# Side-chain replacements in an antibody Fv against a PaaI family thioesterase

The target is a PaaI family thioesterase from a Dehalococcoidales bacterium. The site spans a face of β-strands, adjoining loops and the edge of a helix. All structures and binding outcomes here come from computation, not experiment.

Target: MPTSKENKEQQISLLTDKIKTEPITSFLQSEILEISEGYSRVSLVMRPEFQNFHGIVFGGIIMSLADQAFGSASNSMAYPSVASNLNVYFIASAKVGDTLTAEGRVIKSGRKAGFTEVTVVNQDNKLVARATGVTIPTKQGE

Starting Fv: VH: EVQLVESGGGVVQPGRSLRLSCAASGFTFSRSAMHWVRQAPGRGLEWVAVILFSESDKHYVDSVKGRFTISRDNSKNTLYLQMNSLRAEDTAVYFCASPKGGGVGRLQYWGQGTLVTVSS VL: DIQMTQSPSSLSASVGDRVTITCRASQSINSRLNWYQQKPGKAPNLLIFAAAILASGVPSRFSGSGSGTEFTLTISSLQPEDFAAYYCLQHSSTPWTFGQGTRLEIK

The predicted pose of the binder on its target:
């Protein structure tokens, strides 16, 4: 019989498979590098179609990557959970060809709400963005 | 400057074992996926294995499953390939490769390779 | 497993020629396709990643195109240093697979 820890590991494994196969993951072509309890790491290559009218990567793409990390980390602690808000601060621009990596870390996971931070860096480990957000656990089995 | 240096290749008899090492420098090793790719003499490239960020997140080409084990020691910045039950068809130059911060699959950085010859 | 069919297997061309090499995937790999150049006795060198993005330091005469199942590497004006072997790599699902390679030789 699996232990309580083994059950959590199986739960996270199933969550990881779900996220890897989500239509949004296929659309962005992001890579789910790691999901563990209260933590996520997701990467995304900045393709030419991601440019804005200034010729730099559109902020919404960076936000979408941050949101993937945010949702992945929060759902690893309280599944299922839905986003209430996500606030993103854009620190540096990104260019086509950059690989951005977002790391999500749950700061607090309560019965009523979860709080998660996200840090986004480029391939040279330079800070591109930071985010904070709140999730609401939904009723399990309902 | 990123450097990957393979070692541990040599001539061995079929059925024997060999362990390859890849010493890495110039990047944060623990935050990078690491790969082995081989090339038989006069042949094309064949991806062999990857180790990602958790010990259970390892994948292999079918021809080496059960015989080869990829592992890493992040404290030594070293990637390993334990090759058991070696066969003649395992004869190849073995490269280690890394995307560094380029996700999992952008194999941008390569070592020079180490030759493994399996013959009687 | 995803099979990558690369063509042609070999090609003779002259300096200045336009050269096209193709890879077909047995199923969609989106844009998770890299191109590599390899000279005899050397490790592969990344040319193109994400199907169409030129790697740093690679000359602009190299370009990539395609998504889904069909991909093309183009050399717009062949130079003497371009005579080498070329490989595509899919990294959409494990096991990752290379195409069989294209040997580009001087005519």
């Amino acid at each position: 019989m699996p232990t309580s820890k083994e059950n959590k590991e199986q739960q996270i494994s199933l969550l990881t498979d779900k996220i890897k196969t989500e239509p949004i993951t296929s659309f962005l072509q992001s890579e789910i590098l790691e999901i563990s309890e209260g933590y996520s790491r997701v990467s995304l290559v900045m393709r030419p179609e991601f440019q804005n009218f200034h010729g730099i990567v559109f902020g919404g793409i960076i936000m979408s990557l941050a949101d993937q990390a945010f949702g992945s980390a929060s759902n690893s602690m309280a599944y299922p959970s839905v986003a209430s808000n996500l606030n993103v601060y854009f620190i540096a621009s990104a260019k086509v060809g950059d690989t951005l990596t977002a790391e999500g870390r749950v700061i607090k996971s309560g019965r009523k709400a979860g709080f998660t931070e996200v840090t986004v860096v480029n391939q040279d480990n330079k800070l591109v963005a930071r985010a904070t957000g709140v999730t609401i656990p939904t009723k399990q089995g309902e | 400057e990123v450097q990957l240096v393979e070692s541990g290749g040599g001539v061995v008899q079929p059925g024997r074992s060999l362990r390859l090492s890849c010493a890495a420098s110039g990047f944060t090793f623990s935050r990078s996926a690491m790969h082995w790719v081989r090339q038989a003499p006069g042949r094309g490239l064949e991806w062999v294995a990857v180790i990602l960020f958790s010990e259970s997140d390892k994948h292999y080409v079918d021809s080496v499953k059960g015989r080869f084990t990829i592992s890493r020691d992040n404290s030594k910045n070293t990637l390993y390939l334990q090759m058991n039950s070696l066969r003649a068809e395992d004869t190849a130059v073995y490269f280690c490769a890394s995307p560094k911060g380029g996700g999992v699959g952008r194999l941008q950085y390569w070592g020079q390779g180490t030759l493994v010859t399996v013959s009687s | 497993d995803i099979q990558m069919t690369q063509s042609p297997s070999s090609l003779s061309a002259s300096v200045g020629d336009r050269v096209t090499i193709t890879c077909r995937a047995s199923q969609s790999i989106n844009s998770r396709l890299n191109w590599y150049q390899q000279k005899p006795g050397k490790a592969p060198n990344l040319l193109i990643f994400a199907a169409a993005i030129l790697a740093s330091g690679v000359p602009s005469r190299f370009s990539g195109s395609g998504s889904g199942t069909e991909f093309t590497l183009t050399i717009s004006s062949l130079q003497p240093e371009d005579f080498a072997a070329y490989y595509c790599l899919q990294h959409s699902s494990t096991p990752w697979t290379f195409g069989q390679g294209t040997r580009l030789e001087i005519k």

Numbering is sequential along each chain. Each variant is built on and compared with the current lead, initially the starting Fv.

## 1. Heavy S32→N, light N30→D, light R32→Y

Light N30 and R32 lie against target Q29, and R32 hydrogen-bonds to the target backbone at Q29 and S30. Heavy S32 makes no lasting contact. The calculation strongly disfavors the variant. No reliable pose emerges, so the cause is unclear.

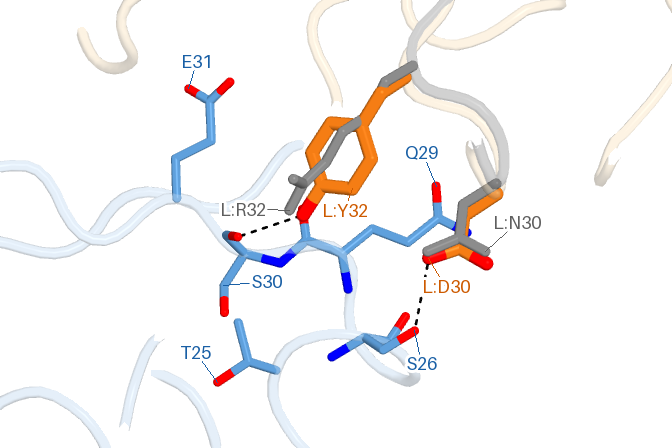
Light R32→Y and N30→D near target Q29 and S30, with old side chains gray, new ones orange and target residues blue. Each close-up shows one of several predicted models, with close polar atoms joined by dashes; the text goes by what most predictions agree on, which may be fewer bonds.

## 2. Light N30→G, light R32→K

The same CDR-L1 residues flanking target Q29 change. The pair is expected to help and becomes the current lead. K32 still rests against Q29, G30 only grazes it, and light H91 gains a hydrogen bond to target E31. Smaller side chains may let the loops settle differently.

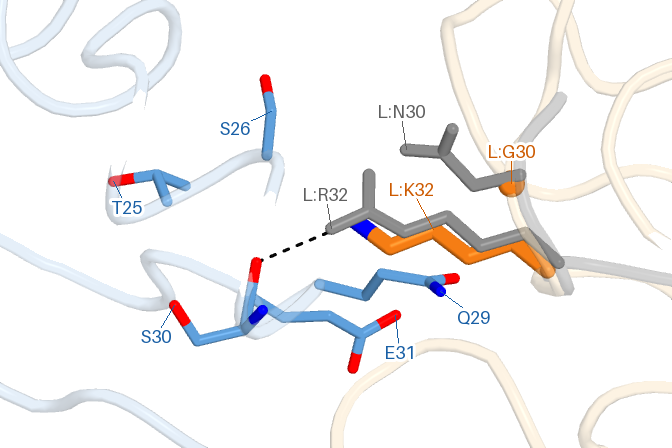
Light R32→K and N30→G near target Q29, S30 and E31.

## 3. Heavy F53→D, heavy G102→L, light K32→E

Heavy F53 covers target L33 and R41, heavy G102 grazes target T99, and light K32 meets target Q29. These replacements are expected to hurt badly, and no dependable pose results. New carboxylates may be unwelcome near target E31 and E34.

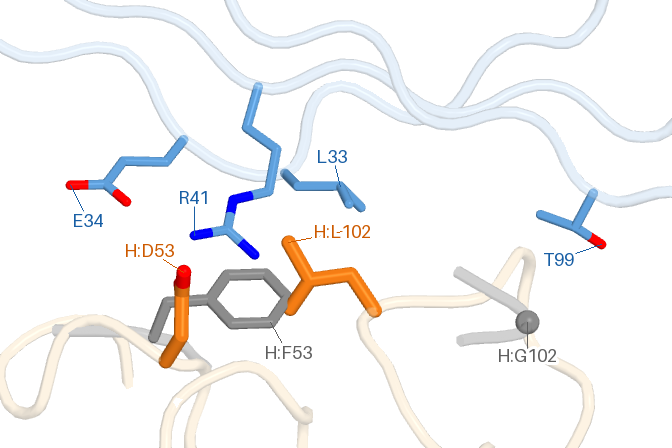
Heavy F53→D and G102→L, overlaid on the earlier pose, with target L33, E34, R41 and T99.

## 4. Heavy R31→Q, G103→H, V104→I

Heavy R31 forms a salt bridge with target E103. Heavy G103 skims the strands, while heavy V104 contacts target L33 and bonds through its backbone to target E31. The variant is heavily disfavored. H103 reaches target V45 and T99, but the salt bridge and backbone bond disappear, plausibly outweighing that gain.

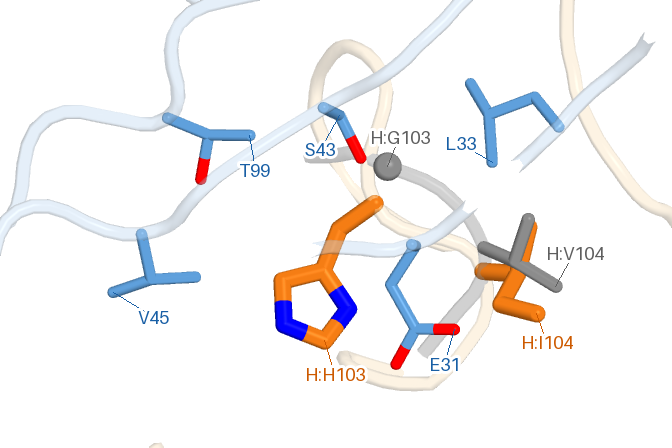
Heavy G103→H and V104→I with target E31, L33, V45 and T99.

## 5. Heavy L52→I, heavy G102→N, light S31→L

Heavy L52 and G102 lightly touch target L33 and T99, respectively, and light S31 makes a backbone hydrogen bond to target Q29. The calculation disfavors this set. N102 bonds to T99 and light L31 reaches target R47, but heavy V104 loses its bond to target E31, suggesting that CDR-H3 shifts.

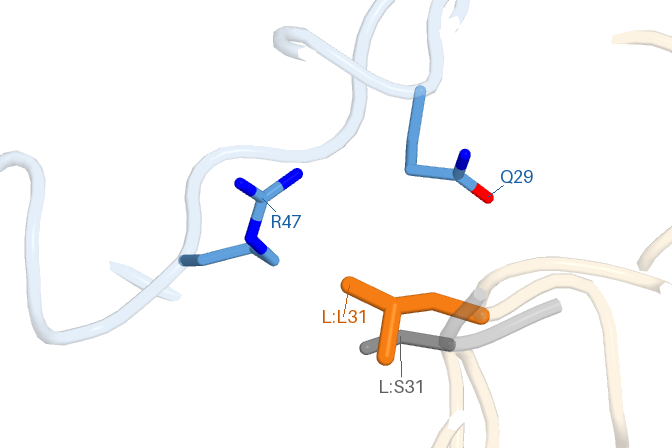
Light S31→L beside target Q29 and R47.

## 6. Heavy G102→N, light I53→L

Heavy G102 sits near target T99, and light I53 lies against target P48 and G97. Predicted binding suffers. N102 again bonds to T99, while L53 loses G97. That lost packing, or a loop that needs glycine's flexibility, could be responsible.

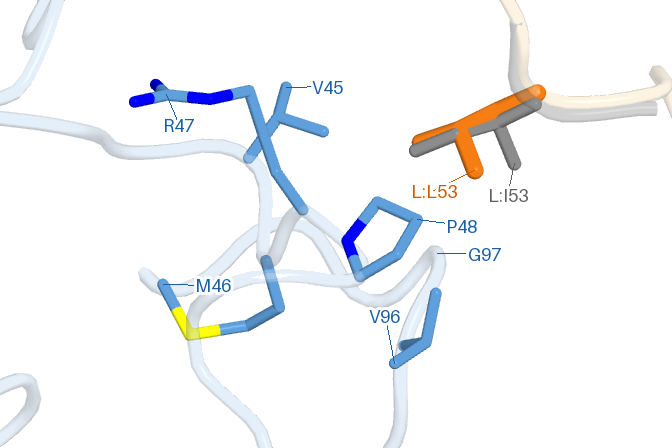
Light I53→L near target P48 and G97.

## 7. Light S31→V, light F49→L

Light S31 bonds to target Q29, and framework residue F49 covers target V45 and G97. The pair is expected to hurt substantially. V31 keeps the backbone bond, but L49 no longer reaches G97. A flat ring probably fits better against the backbone that glycine leaves exposed.

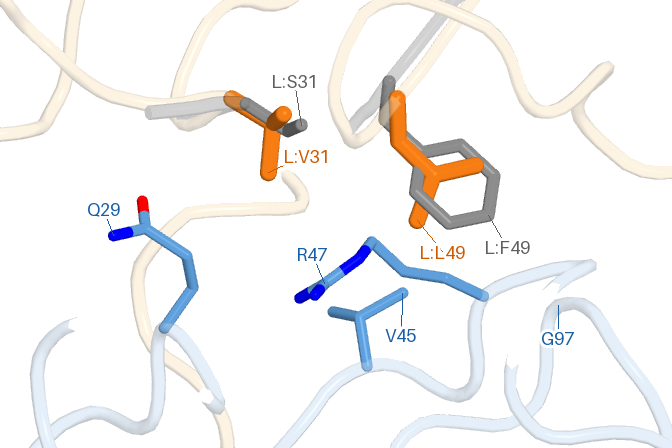
Light S31→V and F49→L with target Q29, V45, R47 and G97.

## 8. Heavy G105→A, light G30→N, light H91→N

Heavy G105 grazes target E31, light G30 grazes target Q29, and light H91 hydrogen-bonds to E31. The calculation favors the current lead over this variant. N30 regains contact with Q29, but N91 loses the hydrogen bond and light I53 leaves target P48, either of which may contribute.

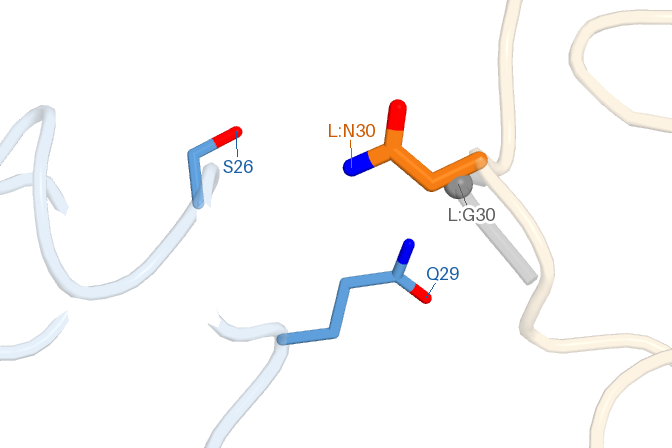
Light G30→N near target S26 and Q29.

## 9. Heavy V104→I, light S31→Y, light F49→Y

Heavy V104 contacts target E31 and L33, light S31 bonds to target Q29, and light F49 covers target V45 and G97. This combination is favored and becomes the current lead. Y31 reaches target R47 and hydrogen-bonds to target E49, Y49 adds a bond to the G97 backbone, and I104 keeps the backbone bond to E31. The tyrosines combine packing with polar contacts, which may offset the loss of light H91's bond.

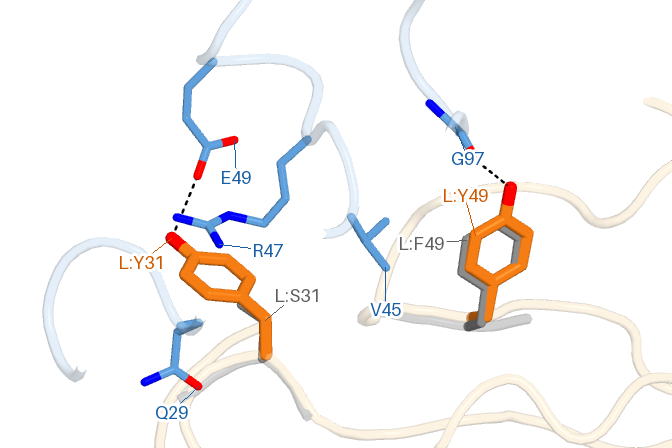
Light S31→Y and F49→Y with target Q29, V45, R47, E49 and G97.

## 10. Heavy R106→L, light I29→K, light G30→S

Heavy R106 hydrogen-bonds to target T99 and the G97 backbone, while light I29 and G30 brush target Q29. The replacements are expected to hurt. S30 bonds to Q29, but leucine cannot supply arginine's hydrogen bonds and light Y31 releases target E49, likely the greater costs.

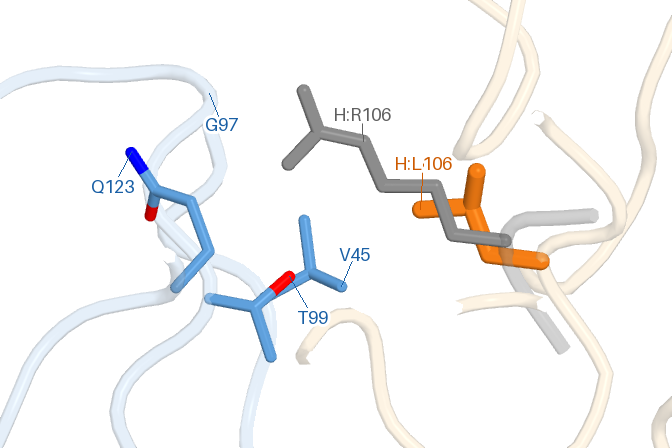
Heavy R106→L near target G97 and T99.

## 11. Heavy F53→V, light G30→A

Heavy F53 spans target L33 and R41, and light G30 borders target Q29. The calculation strongly disfavors the pair. V53 seems too short to cover that surface. A30 presses against Q29 while light Y31 loses its bonds to target Q29 and E49, so either replacement could be responsible.

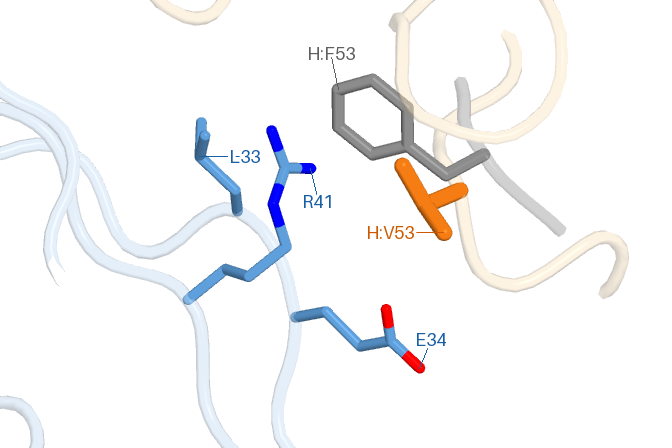
Heavy F53→V with target L33, E34 and R41.

## 12. Heavy R31→K, G102→L, R106→E

Heavy R31 pairs with target E103, G102 skims the strands, and R106 bonds to target G97 and T99. A large loss in binding is predicted. L102 gains a backbone bond to target Q123, but the contacts of both arginines largely vanish. Lysine's charge alone apparently does not secure the salt bridge here.

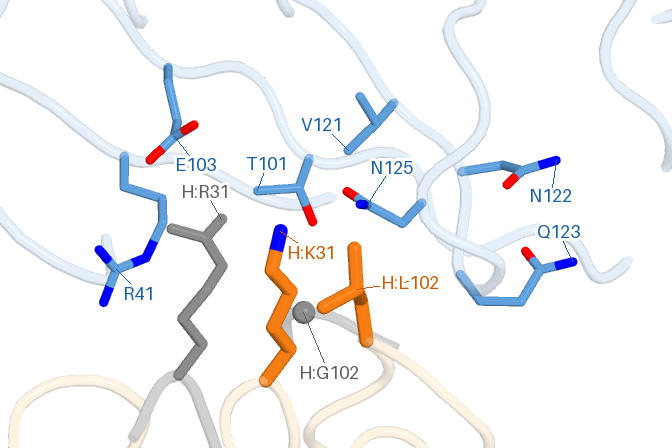
Heavy G102→L and R31→K with target R41, E103, Q123 and N125.

## 13. Heavy S32→N, heavy D57→T, light L54→R

None of these residues consistently touches the target. The variant is expected to help and becomes the current lead. The new side chains also stay clear, but heavy R31 gains bonds to target R41 and N125, and heavy I104 meets target L33. The effect is presumably indirect, through loop shape or added net positive charge.

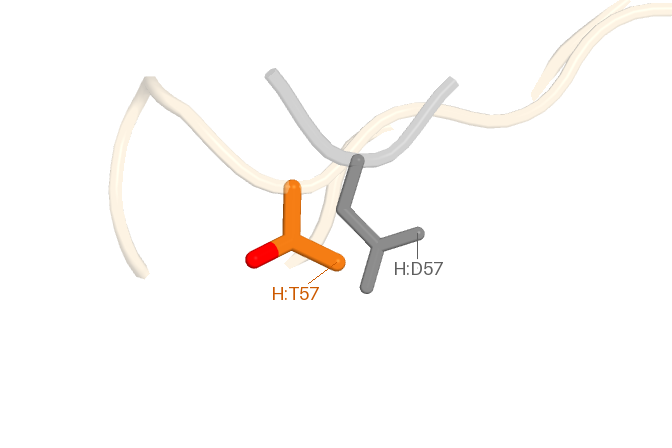
Heavy D57→T, with no target residue near enough to draw.

## 14. Heavy G102→D, heavy R106→F, light K32→H

Heavy G102 skims the strands, heavy R106 bonds to target G97 and T99, and light K32 contacts target Q29 and S30. The set is sharply disfavored. Without a reliable pose, removal of positive charge from an acidic site is only a tentative explanation.

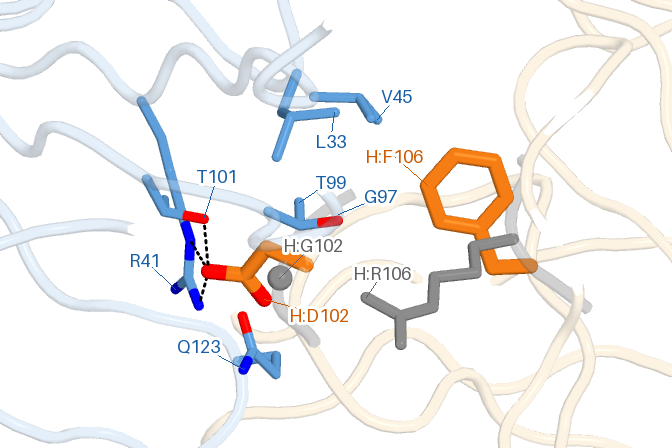
Heavy G102→D and R106→F with target L33, R41, G97 and T99.

## 15. Heavy F53→M, light A52→T

Heavy F53 covers target L33 and R41, while light A52 has no persistent contact. The calculation is essentially indifferent, and the current lead stays. M53 retains R41, T52 grazes target P48, and heavy L52 takes up L33, perhaps compensating for the missing ring.

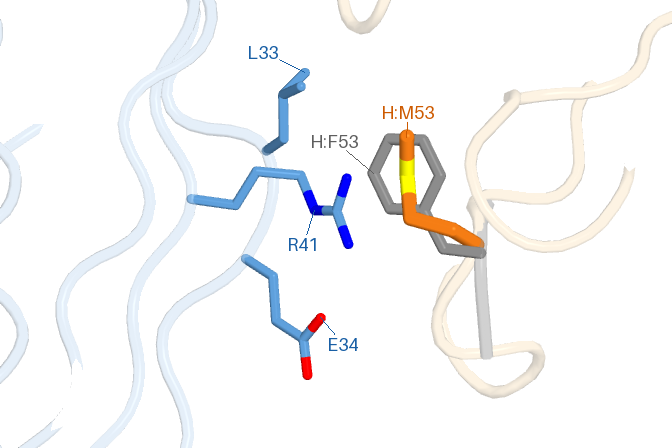
Heavy F53→M with target L33, E34 and R41.

## The resulting design and what the predictions favor

The best design is variant 13, which also carries the replacements of variants 2 and 9. Its interface is confidently modelled and is strongly favored over the start.

Final Fv: VH: EVQLVESGGGVVQPGRSLRLSCAASGFTFSRNAMHWVRQAPGRGLEWVAVILFSESTKHYVDSVKGRFTISRDNSKNTLYLQMNSLRAEDTAVYFCASPKGGGIGRLQYWGQGTLVTVSS VL: DIQMTQSPSSLSASVGDRVTITCRASQSIGYKLNWYQQKPGKAPNLLIYAAAIRASGVPSRFSGSGSGTEFTLTISSLQPEDFAAYYCLQHSSTPWTFGQGTRLEIK

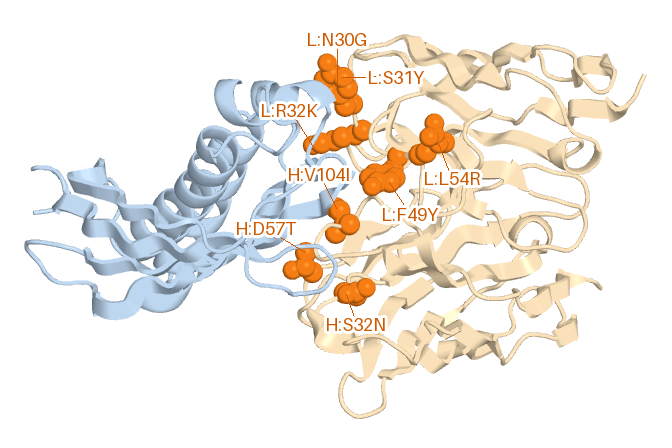
The final complex, with the target pale blue, the binder pale orange and side chains that differ from the start as orange spheres.

Because replacements came in groups, individual preferences are inferred. On the heavy chain, the predictions favor arginine at 31 for target E103 and at 106 for target G97 and T99. Heavy 53 suits a large hydrophobic side chain against target L33 and R41, and heavy 104 an aliphatic residue whose backbone bonds to target E31.

On the light chain, they favor tyrosine at 31 for target R47 and E49, tyrosine at 49 for target V45 and G97, lysine at 32 beside target Q29, and histidine at 91 near target E31.

They argue against introducing acidic residues at these contacts, shrinking heavy 53 or light 49 to valine or leucine respectively, and replacing the glycines at heavy 102 and light 30, even when a larger side chain adds a contact.